Side-chain changes in a minibinder directed at ThiS

The target was the thiamine biosynthesis protein ThiS from Synechococcaceae.

Target sequence: MSTPVTIQVNGQAVAVSPGQMLTTCLERLGYDLRLVALEFNGAILHRQHWRHTRIREGDVLEVVTIVGGGHLP

Starting minibinder sequence: NPEEEGLSPRDLRRTKVAKRLLRGLRHLPKERAGRKAYLAALKEAARDMEEVIAGAPPKNKPSLKRILRQLRAAIYGVEEIIAAQ

Co-folded model of the target and the binder:
Amino acid sequence: MSTPVTIQVNGQAVAVSPGQMLTTCLERLGYDLRLVALEFNGAILHRQHWRHTRIREGDVLEVVTIVGGGHLP
Amino acid sequence: NPEEEGLSPRDLRRTKVAKRLLRGLRHLPKERAGRKAYLAALKEAARDMEEVIAGAPPKNKPSLKRILRQLRAAIYGVEEIIAAQ
Repeated sequence: MSTPVTIQVNGQAVAVSPGQMLTTCLERLGYDLRLVALEFNGAILHRQHWRHTRIREGDVLEVVTIVGGGHLP
Repeated sequence: NPEEEGLSPRDLRRTKVAKRLLRGLRHLPKERAGRKAYLAALKEAARDMEEVIAGAPPKNKPSLKRILRQLRAAIYGVEEIIAAQ
């Protein structure tokens, strides 16, 4: 039986499935991926890398939502 | 507001400016010139926040560092939006 991992999202602890995709994690938290920018473990994670990133125990995400500028490329 | 507790009046103002800019991202100016001005304000707030963090009591630093990280993510996002125009 797999144990959930704990990550930090904007300073809050969140339990997620081990190996959950970053994009799935963000969508389940209610983020619109077209409108957000992400710092992942202290570094900006460019959108082109999101689909190949899995969540691991202790990951730290800082997520900001930007509205009024259209979809982020 | 644990990150605000014990800050000097100047550092408190700088922290409140940073928070206001982060909230304002939900209503980013539509015009290119307004976006560039907003970006400049974000960058200034980030530089100010570095100084705030350096002088802050140790108990405040984790929350203040999260604010700085959010400012940096915002700067990147706004730069991407401007570049796409």

All structures and binding effects described here were computed, and would need to be confirmed by experiment.

Once R26N, R72L and A84R were made in the starting binder, the initial parent sequence, the predicted interaction was undermined. R26 in helix 1 had rested against target T65, which the shorter asparagine only grazed. In helix 3, L72 remained peripheral, while R84 gained packing against target P73. The loss at T65 may have outweighed that gain, although the mutations were not separated, and none was kept.

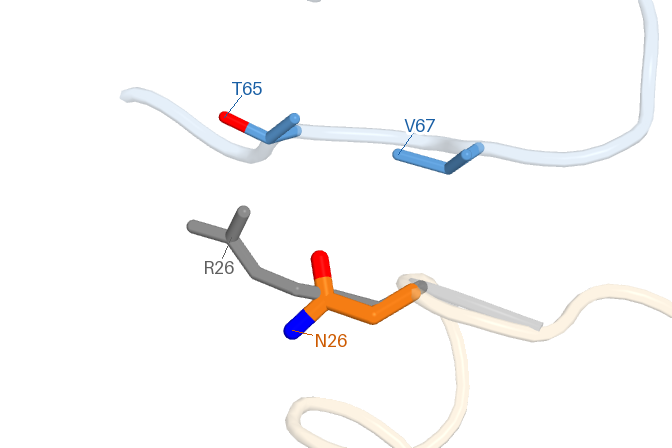
R26N beside target T65 and V67, with the old side chain in gray, the new one in orange and target residues in blue. These views use one predicted model apiece and draw its polar contacts as dashes; a bond that most other predictions lack is treated as absent in the text.

In the computational screen, V17E, R69F and G77L together were predicted to weaken binding greatly. The variant could not be placed reliably on the target and was discarded. In the parent sequence, V17 had made no steady target contact, R69 had formed a salt bridge with target E39, and G77 had lightly touched target A37, I66 and L72. Either the lost charge pair or the added bulk could have been responsible.

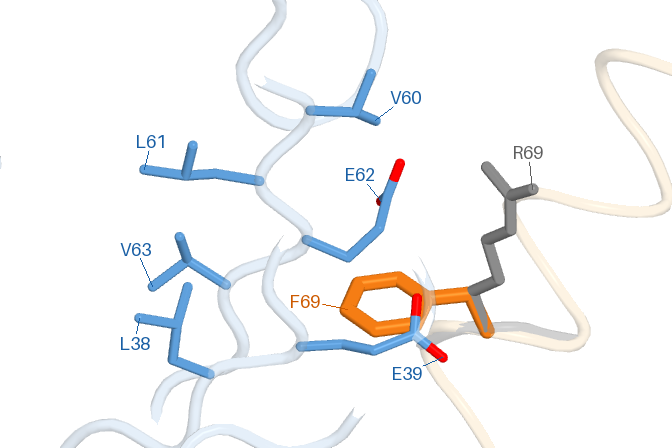
R69F, overlaid on the parent pose, near target E39 and E62.

The likely effect of G77L alone was much weaker binding, again without a credible model of the complex. This mutation was therefore sufficient to disrupt the predicted interface. Glycine has no side chain, and helix 3 probably passed too close to target A37 and I66 to accommodate leucine.

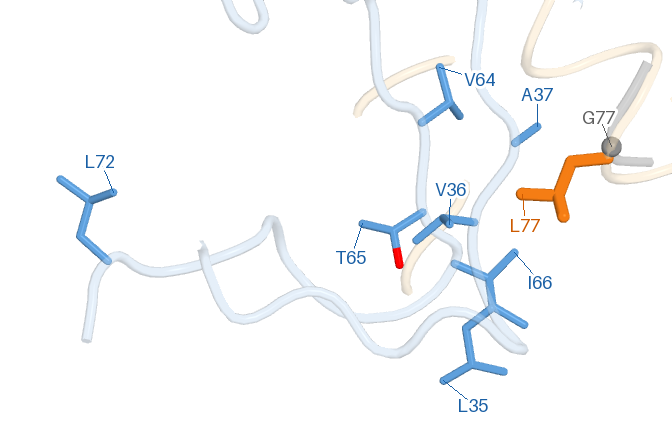
G77L among target A37, I66 and L72.

With G77E and E80V in place, the modelled interaction was severely undermined. E77 lay against target A37 and I66 and formed a salt bridge with target R47, but V80 lost the contact that glutamate had made with target P73. Binder A73 also lost its packing on target V64, as did binder I81 on target I66 and L72, suggesting that the helix had been displaced. The parent sequence was retained.

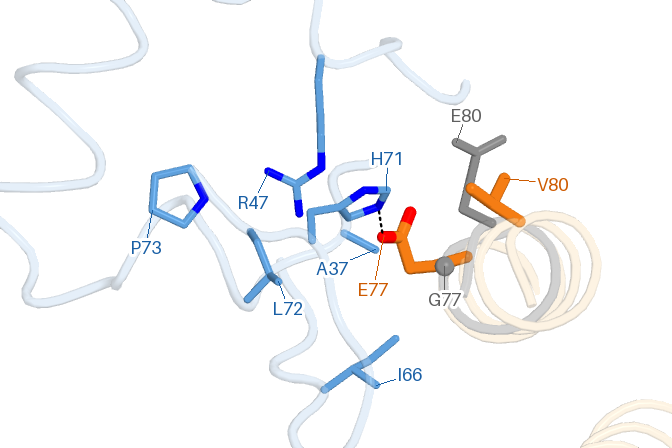
G77E and E80V with target A37, R47, I66 and P73.

Pairing E3G with G77L was predicted to weaken binding sharply, and no dependable bound arrangement emerged. Binder E3 lay in a loop with no steady target contact, so changing it presumably did nothing to relieve crowding at position 77.

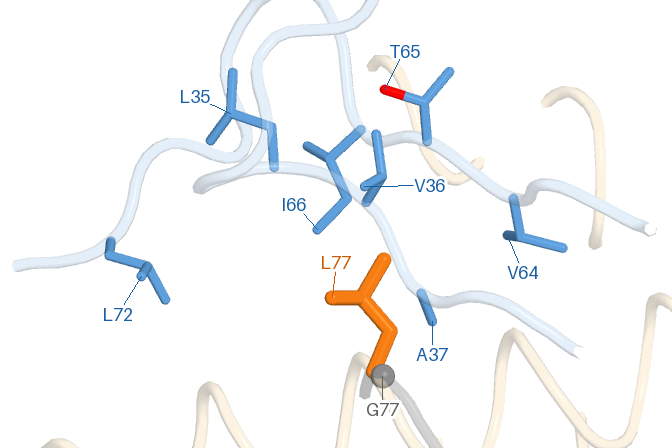
G77L, from the variant also carrying E3G, near target A37, I66 and L72.

The expected effect of L25Y with R66K was far weaker binding. L25 in helix 1 had packed against target I66 and shared a backbone hydrogen bond with target V67, while R66 in helix 3 had lain against target G11 and E62. The larger tyrosine may have disturbed the backbone pairing, but the variant's placement was too uncertain to tell, and neither mutation was adopted.

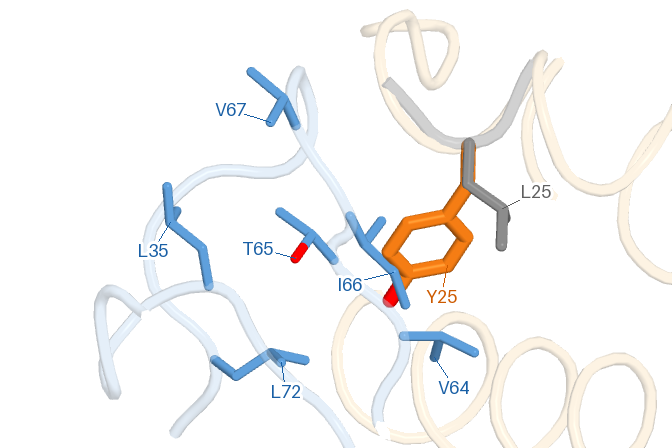
L25Y, overlaid on the parent pose, beside target T65, I66 and V67.

Once P29S, A74V and Y76N were introduced, the predicted interaction was badly undermined, leaving no well-defined complex. Binder Y76 had covered target I44 and H46 and hydrogen-bonded to the histidine, a role for which asparagine was probably too short. Binder P29 and A74 had made only glancing contacts, although a more flexible loop or a bulkier helix face could also have contributed.

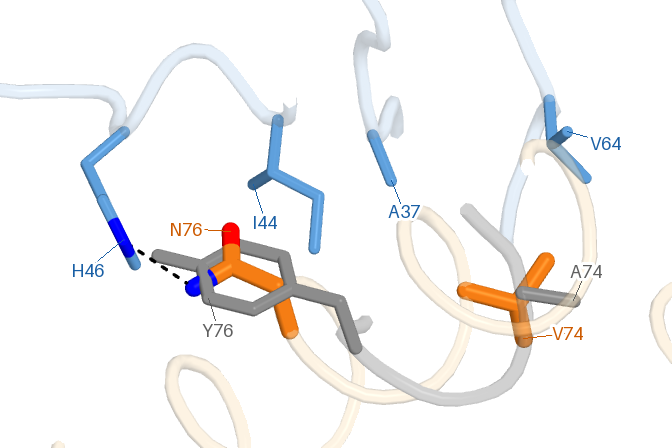
Y76N and A74V with target A37, I44, H46 and V64.

The combination of R26H, E44K and G77A was predicted to strengthen binding, and it became the parent sequence. H26 kept the contact with target T65, and K44 in helix 2 made no steady target contact. A77 now packed against target I66 and L72, and binder L28 gained a contact with target G68. Alanine favors helices, and its methyl group plausibly filled a space too small for leucine or glutamate, although its contribution was not isolated.

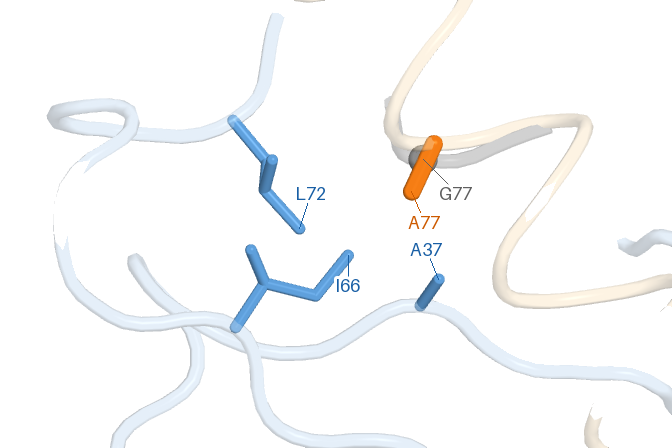
G77A facing target A37, I66 and L72.

The likely effect of L25R was a large loss of binding, and it was rejected. The model gave no trustworthy position for the binder. A long, charged side chain was presumably a poor substitute for leucine against the hydrophobic target I66, and may also have unsettled the backbone hydrogen bond to target V67.

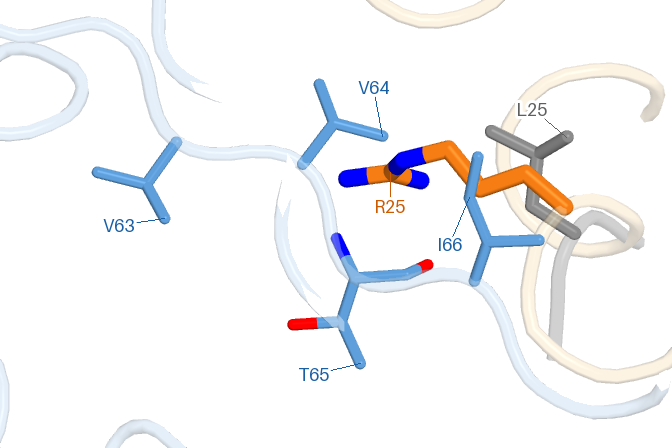
L25R, overlaid on the parent pose, near target V64, T65 and I66.

Once R69S was made in helix 3, the predicted interaction was strengthened, and the mutation was carried forward. In the parent sequence, arginine had formed salt bridges with target E39 and E62. Serine gave these up, but hydrogen-bonded to E39 and still lay against E62. Salt bridges can yield little once the costs of shedding water and ordering a long side chain are paid, which may explain the advantage of a compact hydroxyl.

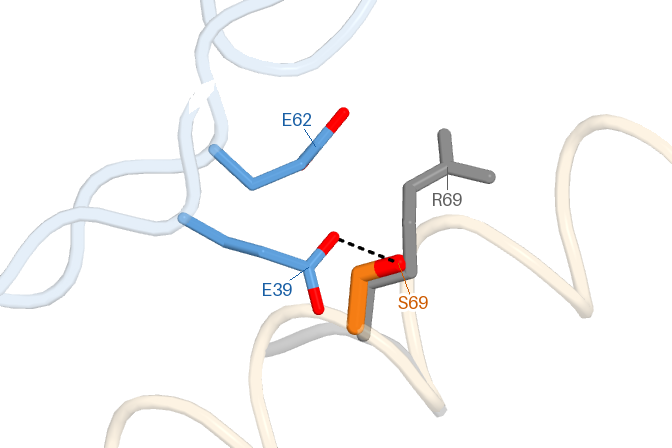
R69S beside target E39 and E62.

In the screen, L25T, H26W and Y76M were predicted to weaken binding substantially. T25 kept the backbone pairing with target V67 and added a hydrogen bond to the backbone of target T65, while W26 lay against both residues. M76 still met target I44 and H46 but lacked tyrosine's hydrogen bond. Packing was also lost between binder L28 and target I66, and between binder A73 and target V64. The new contacts apparently failed to compensate, and the variant was set aside.

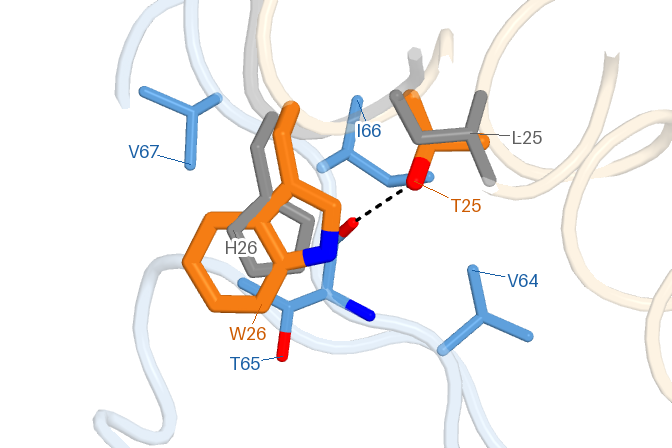
L25T and H26W along target V64, T65, I66 and V67.

The expected result of S69R with I81N was much weaker binding. Arginine regained its salt bridge with target E39 but reversed a favorable mutation. Near the end of helix 3, I81 had packed against target G69 and L72, whereas the polar asparagine only skimmed that loop. Despite some new contacts elsewhere, the hydrogen bonds from binder R35 to target G68 and from binder Q70 to target E62 disappeared. Both mutations may have contributed, and neither was kept.

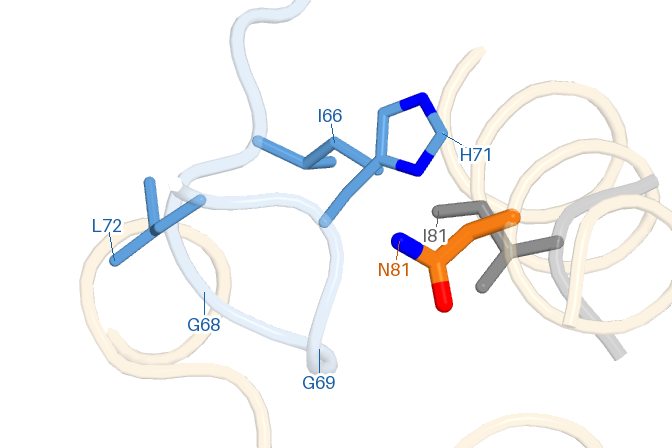
I81N near target I66, G68, G69, H71 and L72.

When Y76R was made alone, the modelled interaction was strongly undermined. Arginine still reached target I44 but lost both the packing and the hydrogen bond with target H46, and binder A73 no longer rested on target V64. This patch appeared to suit an aromatic ring with a polar tip, consistent with the earlier variants carrying asparagine or methionine here.

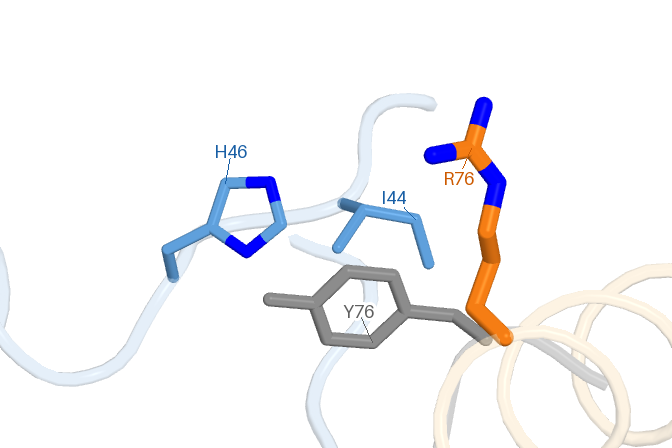
Y76R beside target I44 and H46.

Together, S69R, Q70R and R72K were predicted to weaken binding markedly. R69 formed a salt bridge with target E39, and R70 formed one with target E62 while also reaching target N10. K72 lost the faint contacts that arginine had made with target E39 and I44. The contacts did not readily explain so large a decline, though giving up S69 probably played a part.

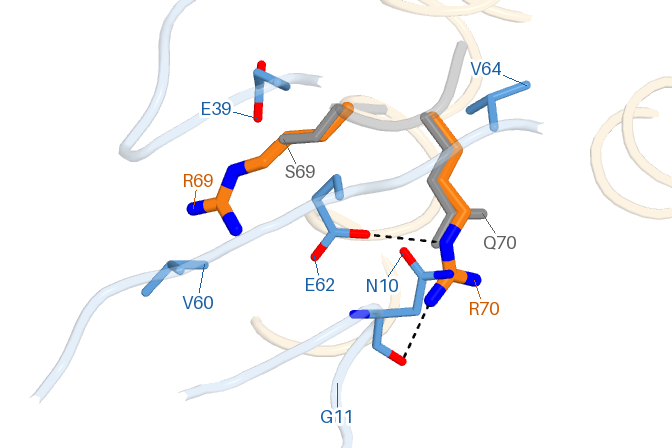
Q70R and S69R with target N10, E39, E62 and V64.

The likely effect of Q70R by itself was that binding became neither stronger nor weaker, so glutamine stayed. Arginine replaced the hydrogen bond to target E62 with a salt bridge, kept the contact with target V64 and hydrogen-bonded to the backbone of target N10. This pointed to the other mutations, or their combination with R70, as the cause of the preceding decline.

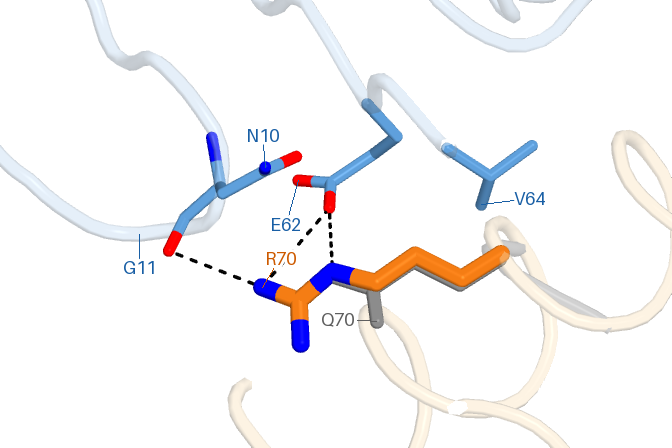
Q70R among target N10, G11, E62 and V64.

Once A73G and E80R were made, the predicted interaction was severely undermined, and the binder could not be positioned with any certainty. Glycine removed the methyl group that had touched target V64 and may have loosened helix 3, while E80R reversed the charge beside target P73. Their effects could not be separated, and both were dropped.

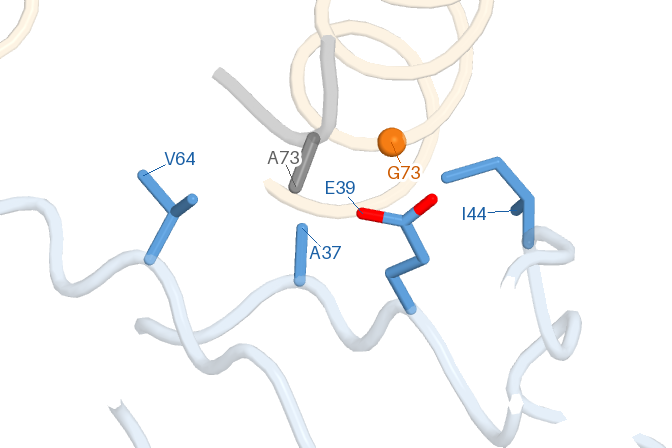
A73G facing target A37, E39, I44 and V64.

The binder mutations A37R and A73V were predicted to strengthen binding, and both entered the parent sequence. Position 37 in helix 2 made no steady target contact before or after. Where A73 had packed only on target V64, valine also reached target A37, L38, E39 and I44, and binder Y76 gained packing on target A37. Fuller coverage of this largely hydrophobic surface was the likeliest explanation, although A73V was not tested alone.

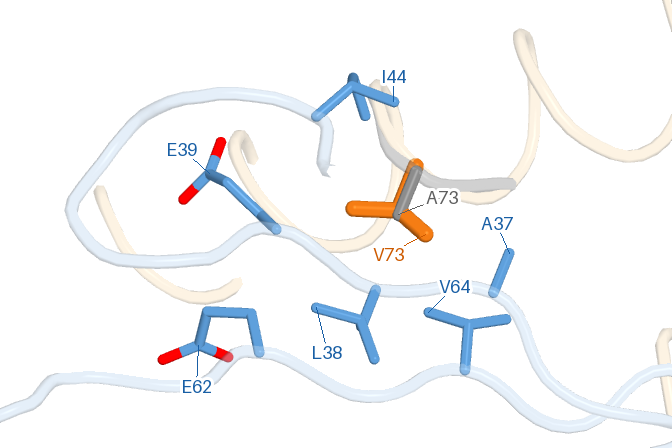
A73V with target A37, L38, E39, I44 and V64.

In this new parent sequence, Q70R was expected to leave binding about the same, and it was not adopted. Arginine again traded the hydrogen bond to target E62 for a salt bridge and lay against target N10 and V64. The cost of immobilizing a longer, charged side chain may have offset these contacts.

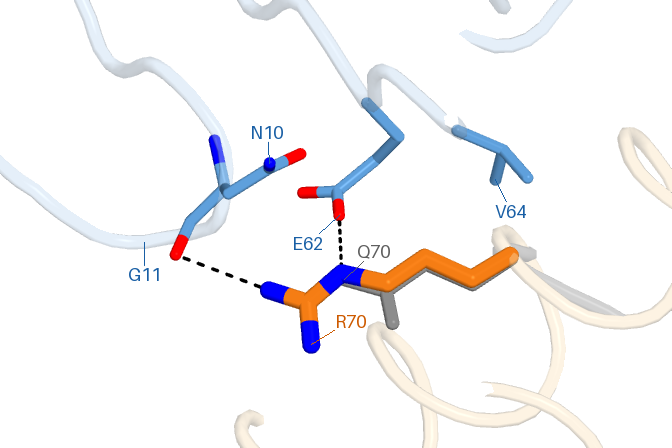
Q70R in the V73 background, near target N10, E62 and V64.

With L28Y introduced in the loop after helix 1, the predicted interaction was undermined, and leucine was retained. Tyrosine preserved the packing on target I66 and G68 and the backbone hydrogen bond with target V67, and extended to target G69. However, binder I81 lost its own contact with G69, and binder R35 lost its hydrogen bond to the G68 backbone. The larger ring seemed to gain its place at its neighbors' expense.

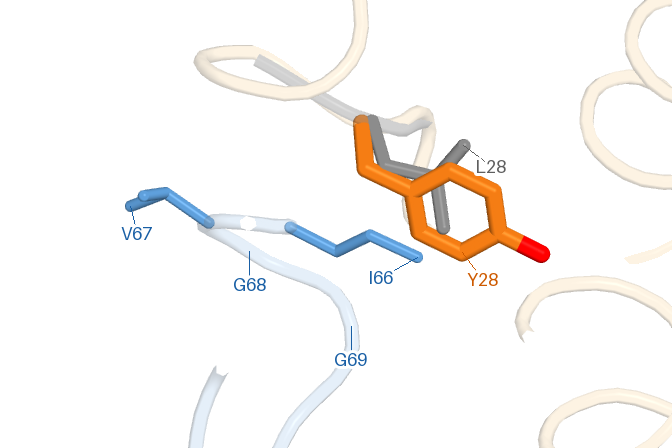
L28Y alongside target I66, V67, G68 and G69.

The best design overall carried R26H, A37R, E44K, R69S, A73V and G77A. It was predicted to bind far better than the starting design, and its interface was modelled with confidence.

Final sequence: NPEEEGLSPRDLRRTKVAKRLLRGLHHLPKERAGRKRYLAALKKAARDMEEVIAGAPPKNKPSLKRILSQLRVAIYAVEEIIAAQ

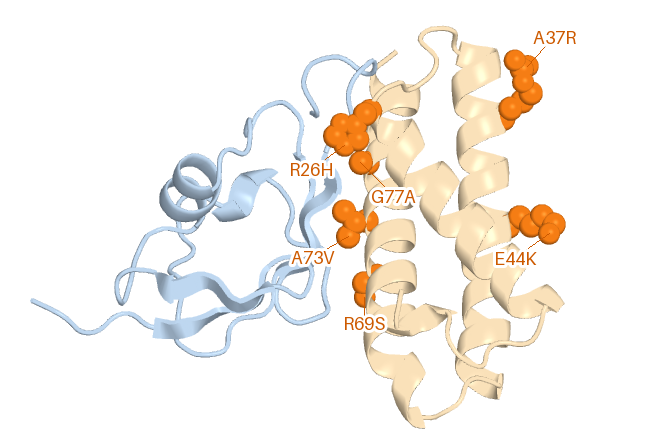
The final complex, with the target in pale blue, the binder in pale orange and side chains that differ from the start as orange spheres.

The predictions favored a binder whose helix 3 fitted closely against the hydrophobic surface of ThiS. The improved variants placed valine at binder position 73, over target A37, I44 and V64, and alanine at 77, against target I66, although each arrived with other mutations. Tyrosine was preferred at 76, where it packed on target I44 and hydrogen-bonded to target H46, and a hydrophobic isoleucine remained at 81, against target I66, G69 and L72. Opposite the acidic target residues E39 and E62, neutral hydrogen-bonding side chains sufficed: serine was better than arginine at 69, and glutamine was about as good as arginine at 70.

The models also favored keeping binder L25 and L28, which packed on target I66 and paired their backbones with target V67, supported by the hydrogen bond from binder R35 to target G68. They argued against leucine, and probably glutamate, at 77, against arginine at 25 or 76, and against tyrosine at 28. An added salt bridge or a larger side chain was no assurance of better predicted binding, particularly when neighboring contacts were lost in exchange.